# Mutating a minibinder against an InsA zinc ribbon protein

The target was a bacterial InsA N-terminal zinc ribbon domain-containing protein: MSDAMPSCPSCQSESVVKNGSTRHGKQNYKCRDCGRQFVTNPQWQRVAERVQATQALLERLLLEKMPLAGIVRVLQVSERWLHSYVNAKYEAIPQQVEVQPKPKCRLSVQMDELWSFVDDKGNEQWVWLAIDAETREIVGCYIGERSGASAQKLWESLPGVYRQCAVCYTDFWPSYPVALPSQRHRAVGKETGKTSYIERFNGTLRQRVSRLVRKTLSFSKKLENHIGAIWNFIHHYNASLPVRSSFPF

The starting design was a 69-residue minibinder: QKKSAEENKKLFEEFMKKQLKEFGVDEDNPFIKEFKKDVDKIFDDLDDEEIEDQMEIAKFLFKKLIKLN

The two are predicted to dock like this:
């Protein structure tokens, strides 16, 4: 029976070796990175698994169509704690994509904008998105008005290689010609299929995220939480793509 | 520098209270209550030296529970 090797309790390194036995007959380990010698107790592994299961459950609930009040009821935690957790999580979420290195050639991006709102439907917040047509990665996002300035912000959110090399496909919305270099912008009709990936992503995003910020979800009433929920989903989506699981950094 | 099991358990309880207050977590939180039960059961099976050696594991797991990182 093969035992799972523990992580070092001091530095969390997985570079750990068996190092004899203690006076009490327990397996002694040594961390090769920091030199700490230690023993384990299997009951701590069970505690760690429960902590990880709690984290995973909460993360899944935040990515579902469940209002925060529902999460409070399911987990039987205080509203105050859940608000604090969500606020801290969304405040810390990077509002920038991490993109795998790309060659400087033949990048293809699809762009679109999606209607949303914060607190009240009169407080419109359009979600501007860019997707790599080959890898399906979301490579740019901006949340704001439906304007040329917002389209410019979307363009600026792209990693530099895309700004240097990409051809961008959009519909005929007039904000895009204002923001995008004309030589690399292609306004196309829906019949071409050249914006189909971003349109599908928009459908998924609308289903998964818009319910978190509806008026009936009174816990989150701020733009920051709206942005955080969207970015939380974007990072989850990108991390789950096959291209991300296949390439080391 | 060796501490009794009772002293170490008290230090751990003080550590948890400080963390809960800092992050606005109620002591009635069911995940906190379950964690406390698990730790109490583990510590009851350990002698003075073993509790001291394993204290950092308990602290690490508690921080992970309340910060969810």
């Amino acid at each position: 029976m093969s035992d799972a090797m523990p992580s070092c309790p001091s530095c969390q390194s997985e570079s750990v070796v068996k190092n004899g036995s203690t006076r009490h007959g327990k397996q002694n380990y040594k961390c090769r990175d920091c030199g700490r010698q230690f023993v384990t107790n299997p009951q701590w592994q069970r505690v760690a698994e429960r902590v990880q299961a709690t984290q995973a459950l909460l993360e899944r609930l935040l990515l579902e169509k469940m209002p925060l009040a529902g999460i409070v009821r399911v987990l039987q935690v205080s509203e105050r704690w859940l608000h604090s957790y969500v606020n801290a999580k969304y405040e810390a979420i990077p509002q920038q994509v991490e993109v795998q290195p790309k060659p400087k050639c033949r990048l293809s991006v699809q762009m679109d904008e999606l209607w949303s709102f914060v607190d009240d439907k009169g407080n419109e917040q359009w979600v501007w998105l860019a997707i790599d047509a080959e890898t399906r990665e979301i490579v740019g996002c901006y949340i704001g008005e439906r304007s040329g300035a917002s389209a410019q912000k979307l363009w600026e959110s792209l990693p530099g290689v895309y700004r240097q090399c990409a051809v961008c496909y959009t519909d005929f919305w007039p904000s895009y010609p204002v923001a995008l270099p004309s030589q690399r912008h292609r306004a196309v009709g829906k019949e071409t299929g050249k914006t189909s990936y971003i349109e599908r992503f928009n459908g998924t995003l609308r289903q998964r995220v818009s319910r978190l910020v509806r008026k009936t979800l009174s816990f989150s009433k701020k733009l920051e939480n709206h942005i955080g929920a969207i970015w939380n989903f974007i990072h989850h989506y990108n991390a789950s793509l096959p291209v991300r699981s296949s390439f080391p950094f | 520098q060796k501490k009794s099991a009772e002293e170490n358990k008290k230090l751990f309880e003080e550590f948890m209270k400080k963390q809960l207050k800092e992050f606005g977590v109620d002591e009635d939180n069911p995940f906190i209550k379950e964690f406390k039960k698990d730790v109490d059961k583990i510590f009851d099976d350990l002698d003075d030296e073993e509790i001291e050696d394993q204290m950092e594991i308990a602290k690490f797991l508690f921080k992970k529970l309340i910060k969810l990182n």

The site combined a helical surface with neighbouring strands and loops. The binder's second and third helices covered the target's Trp44, Val47 and Val51, while its acidic side chains paired with the target's Lys26 and Arg50. Binder loops reached the target's Trp81 and Tyr85.

All structures and changes in binding described here were computed, not measured. Each round mutated the incumbent, the best design so far, and was compared with it. Residues belong to the binder unless assigned to the target.

## Round 1: Asn29Gln, Lys64Ala

Asn29Gln with Lys64Ala greatly reduced predicted binding. Asn29, in a loop, had only grazed the target, whereas Lys64, in the third helix, had lain against target Val51 and Gln55. Losing lysine's long hydrocarbon stem may have mattered, but the variant could not be placed reliably and neither mutation was tested alone.

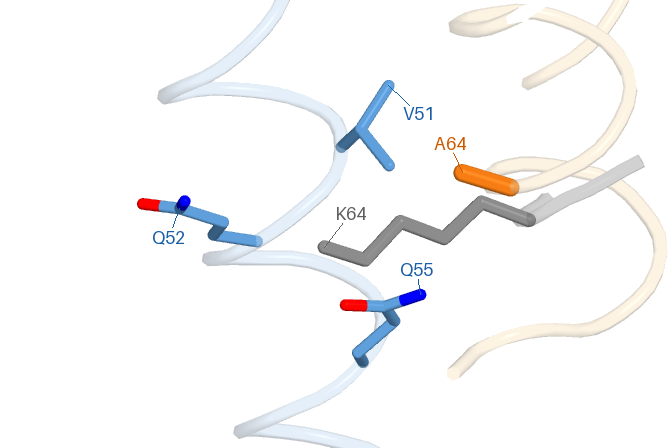
Lys64Ala near target Val51, Gln52 and Gln55, with the old side chain gray, the new one orange and target residues blue. Throughout, dashed lines are the polar contacts of just the one model drawn; the text goes by what most predictions agree on, which may be fewer bonds.

## Round 2: Leu65Val

Predicted affinity fell with Leu65Val. Leucine had reached from the third helix to target Val51 and Thr54; the shorter valine kept only Val51. Val25, Phe31 and Phe35 also lost hydrophobic contacts, suggesting that leucine's shape helped seat the surrounding interface.

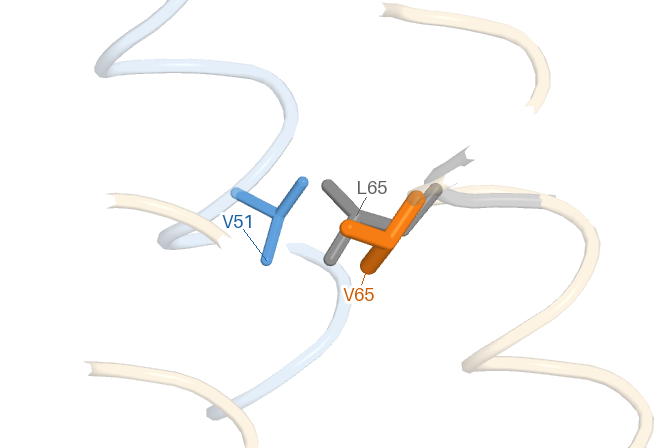
Leu65Val beside target Val51, with the old binder superimposed on the new pose.

## Round 3: Lys67Arg, Leu68Pro

Lys67Arg and Leu68Pro together improved predicted binding, and the variant became the incumbent. In the C-terminal tail, Lys67 had brushed target Tyr85, while Arg67 made a backbone hydrogen bond with target Gln55. Leu68 had contacted target Gln55, Leu58, Trp81 and Tyr85; proline lay on Tyr85, Ala88 and Lys89 instead. Its rigid ring may have steadied the tail, although the credit belonged to the pair.

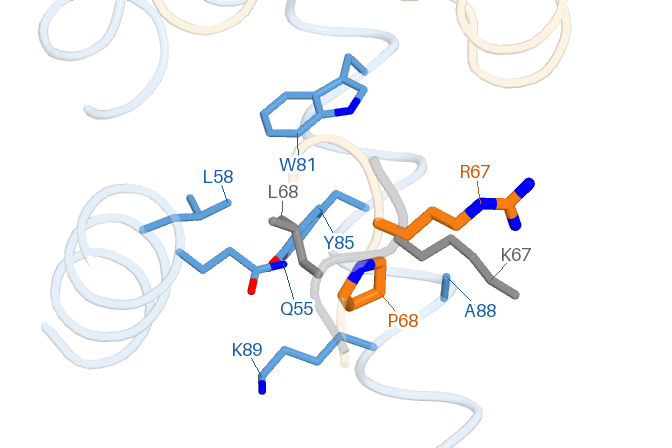
Leu68Pro and Lys67Arg with target Gln55, Leu58, Trp81, Tyr85, Ala88 and Lys89.

## Round 4: Ile57Gln

Ile57Gln left predicted binding essentially unchanged and was not kept. Both side chains rested on target Trp44 from the third helix, so this contact apparently tolerated a polar tip.

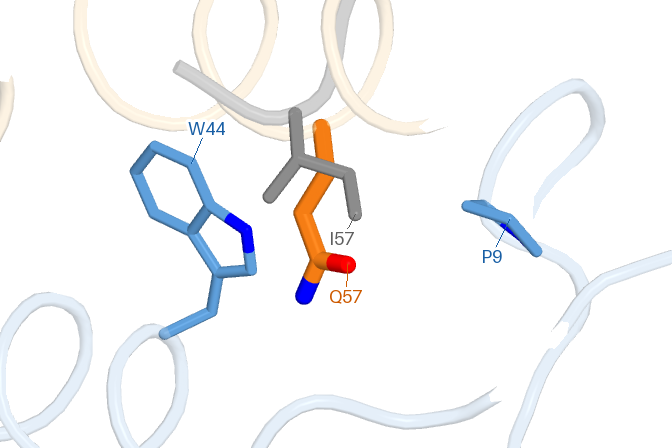
Ile57Gln beside target Pro9 and Trp44.

## Round 5: Phe31Tyr, Glu34Gln, Asp47Asn

Phe31Tyr, Glu34Gln and Asp47Asn made little difference to predicted affinity, and the incumbent stayed. In the second helix, tyrosine preserved phenylalanine's packing on target Thr54, Leu75 and Val77. Gln34 still touched target Arg50 but could not form a salt bridge, and the loop residue Asn47 lost aspartate's hydrogen bond to target His24. Neither polar interaction seemed essential in this combination.

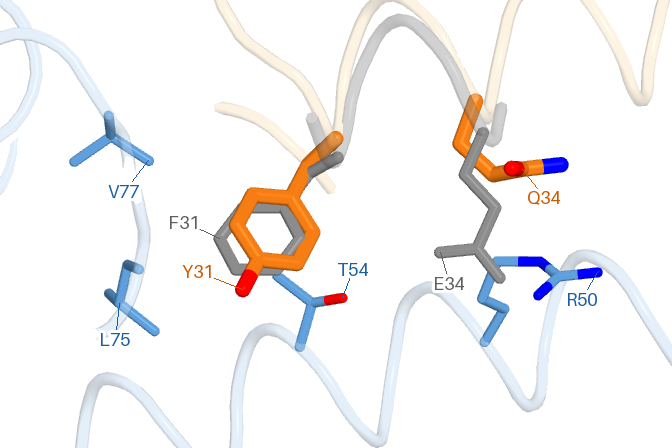
Phe31Tyr and Glu34Gln with target Arg50, Thr54, Leu75 and Val77.

## Round 6: Phe23Arg, Leu61Phe, Leu65Phe

Predicted binding was far weaker with Phe23Arg, Leu61Phe and Leu65Phe, and no dependable pose emerged. Phe23, in the first helix, had contacted target Trp81. The third-helix leucines had covered target Trp44, Val47, Ala48, Val51 and Thr54. Bulkier rings may have crowded that surface, though the new charge at position 23 could also have been responsible.

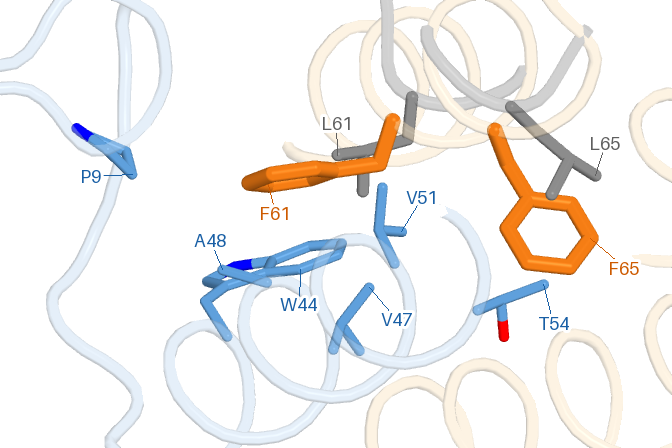
Leu61Phe and Leu65Phe with target Pro9, Trp44, Val47, Ala48, Val51 and Thr54.

## Round 7: Phe35Leu, Asp47Ser

The combination of Phe35Leu and Asp47Ser was expected to hurt binding. Phenylalanine had covered target Val47 and Val51, which leucine scarcely reached. Ser47 gave up the hydrogen bond to target His24, and Glu49 lost a salt bridge to target Arg23. Since round 5 had tolerated losing that hydrogen bond, the smaller side chain at 35 was a plausible, unproven cause.

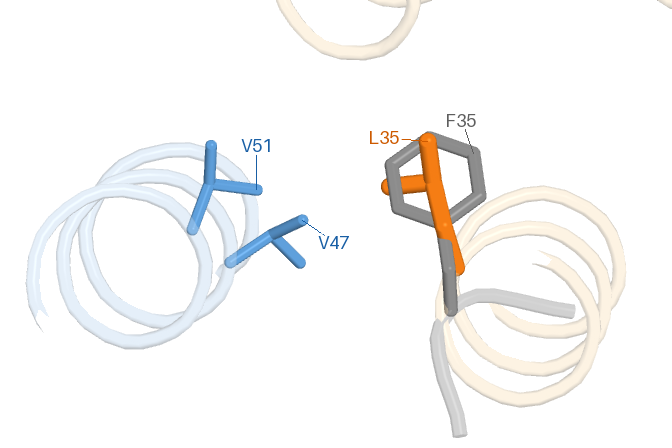
Phe35Leu opposite target Val47 and Val51.

## Round 8: Gly24His, Val25Ala, Ile57Tyr

Predicted affinity rose with Gly24His, Val25Ala and Ile57Tyr, and all three were carried forward. In the loop after the first helix, glycine had offered little contact. Histidine hydrogen-bonded to target Arg80, lay against it and Ser84, and made a backbone-to-backbone hydrogen bond with target Trp81. Ala25 retained valine's contact with Trp81. Tyr57 kept target Trp44 and extended to Pro9. The larger rings probably filled unused space, but their contributions could not be separated.

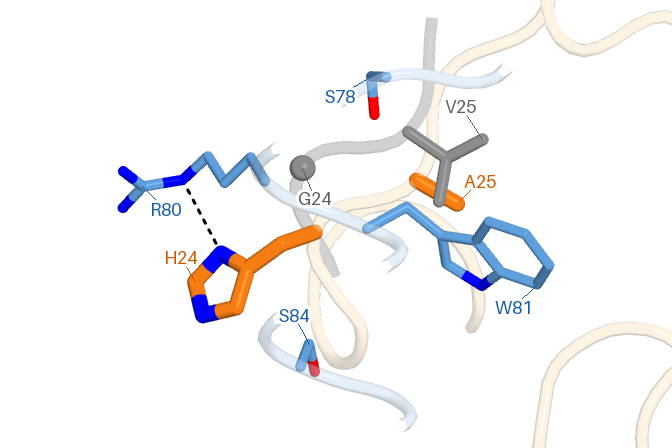
Gly24His and Val25Ala with target Ser78, Arg80, Trp81 and Ser84.

## Round 9: Ile66Glu, Asn69Gln

Ile66Glu with Asn69Gln sharply weakened predicted binding. Position 66, ending the third helix, lost its backbone hydrogen bond with target Trp81, and the terminal residue lost its hydrogen bond to target Gln55. The binder shifted, pulling Phe23 off target Ser84, Tyr85 and Ala88. A charge beside this aromatic surface may have been unfavourable.

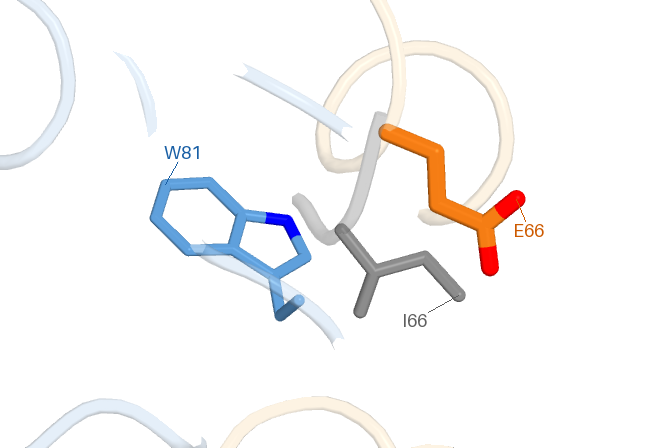
Ile66Glu beside target Trp81.

## Round 10: Glu50Ser, Gln54Tyr, Leu61Thr

With Glu50Ser, Gln54Tyr and Leu61Thr, all in the third helix, predicted affinity fell steeply and the binder's position became uncertain. Glu50 had paired with target Lys26, Gln54 had hydrogen-bonded to target Trp44, and Leu61 had covered target Trp44, Val47 and Ala48. Lost charge, added bulk or reduced hydrophobic contact could each have contributed.

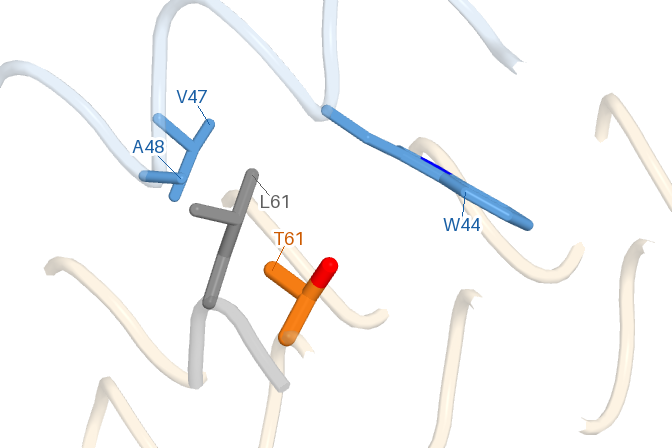
Leu61Thr opposite target Trp44, Val47 and Ala48.

## Round 11: Glu56Ala

Glu56Ala strengthened predicted binding and gave a new incumbent. The third-helix glutamate had only skimmed target Pro9 and Arg36, whereas alanine packed against Pro9. Asp47 and Glu49 gained contact with target His24, and Glu50 with target Lys26, though Phe43 left target Trp44. A small, helix-favouring, nonpolar residue probably suited the proline ring better and allowed a closer approach.

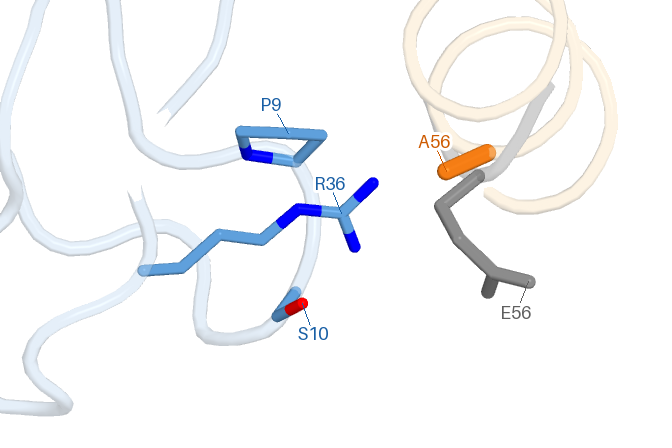
Glu56Ala near target Pro9, Ser10 and Arg36.

## Round 12: Asp38Ala, Lys64Ile, Leu65His

Asp38Ala, Lys64Ile and Leu65His were expected to hurt binding severely, and yielded no trustworthy pose. Alanine could not reproduce Asp38's salt bridge from the second helix to target Arg50. The other mutations replaced residues lying on target Val51, where a polar histidine may have fitted poorly. No single cause could be assigned.

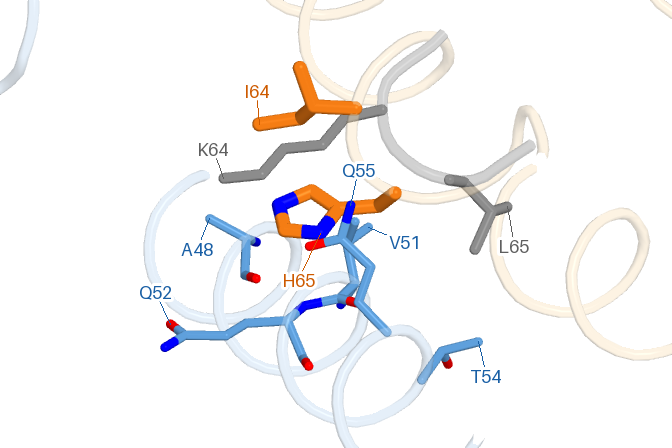
Leu65His and Lys64Ile, overlaid on the earlier design's pose, with target Ala48, Val51, Gln52, Thr54 and Gln55.

## Round 13: Ala25Phe, Gln54Asn, Arg67Val

Ala25Phe, Gln54Asn and Arg67Val reduced predicted binding. Phe25 added contact with target Val77, but nearby Phe23 lost target Ser84 and Tyr85. Asn54 kept the hydrogen bond to target Trp44 yet missed Thr40 and the Val39 backbone, perhaps because it was too short. Position 67 was marginal before and after.

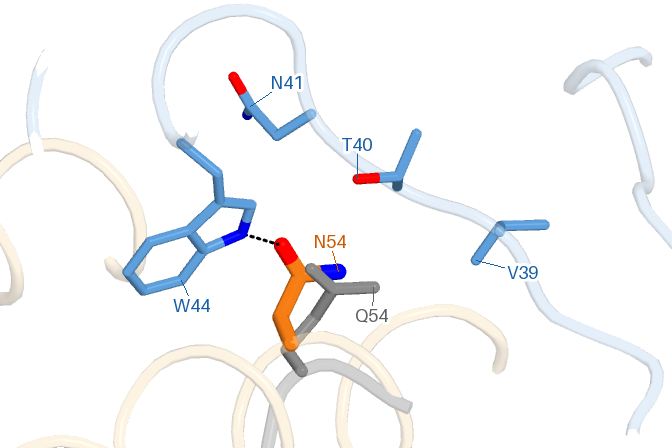
Gln54Asn with target Val39, Thr40, Asn41 and Trp44.

## Round 14: Glu52Phe, Leu61Gly, Arg67Lys

Predicted binding was much weaker after Glu52Phe, Leu61Gly and Arg67Lys. Positions 52 and 67 stayed peripheral, but Gly61 abandoned target Trp44, Val47 and Ala48, and Phe23 again slipped from target Ser84 and Tyr85. Glycine, which leaves a gap and destabilizes helices, was the likeliest cause, though it was not isolated.

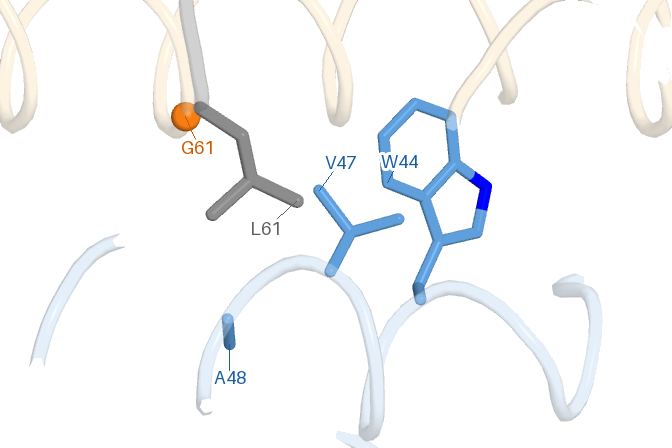
Leu61Gly opposite target Trp44, Val47 and Ala48.

## Round 15: Asp53His, Ile66Leu

Asp53His with Ile66Leu lowered predicted affinity. In the third helix, His53 stayed against target Phe38 and Val39 but lacked aspartate's salt bridge to target Arg36. Leu66 touched target Trp81 without the earlier backbone hydrogen bond. Asp47 and Glu49 also lost packing on target His24. The added contacts apparently did not compensate for these losses.

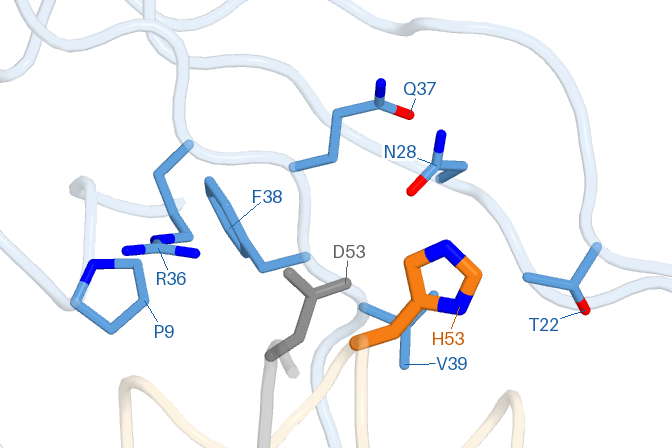
Asp53His with target Pro9, Thr22, Asn28, Arg36, Gln37, Phe38 and Val39.

## The final design

The best design came from round 11: QKKSAEENKKLFEEFMKKQLKEFHADEDNPFIKEFKKDVDKIFDDLDDEEIEDQMAYAKFLFKKLIRPN

It carried Gly24His, Val25Ala, Glu56Ala, Ile57Tyr, Lys67Arg and Leu68Pro. Its interface was modelled with confidence, and its predicted binding was far stronger than that of the start.

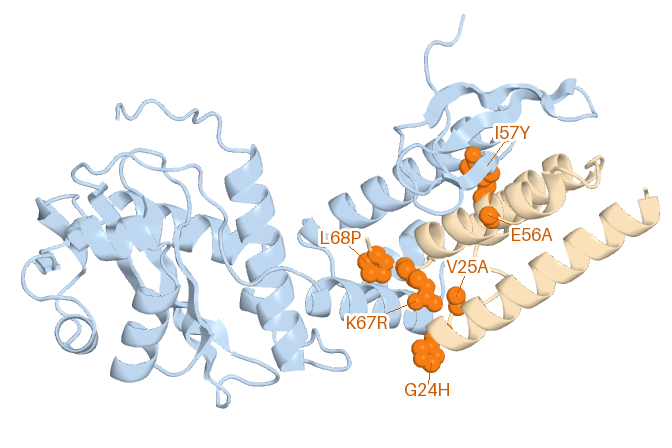
The final complex, with the target pale blue, the binder pale orange and side chains differing from the start as orange spheres.

## What this target wants from a binder

The predictions favoured a fitted hydrophobic centre over target Trp44, Val47, Val51 and Thr54: aromatic rings at binder positions 31 and 35, and leucines at 61 and 65, flanked by Lys64. Every variant replacing Phe35, Leu61, Lys64 or Leu65 fared worse, although only Leu65Val was tested alone.

At one end, they favoured small Ala56 and aromatic Tyr57 against target Pro9, Gln54 for hydrogen bonding, and acidic residues, including Glu50 and Asp53, facing target Arg23, Lys26 and Arg36. At the other, Phe23, His24, Ile66 and Pro68 engaged the target helix running through Trp81 and Tyr85.

The changes to avoid, on these predictions, were shrinking, enlarging or adding polarity to the central leucines, removing the charge at 53, and dislodging Phe23. The clearest single gain came from replacing a poorly engaged glutamate with alanine.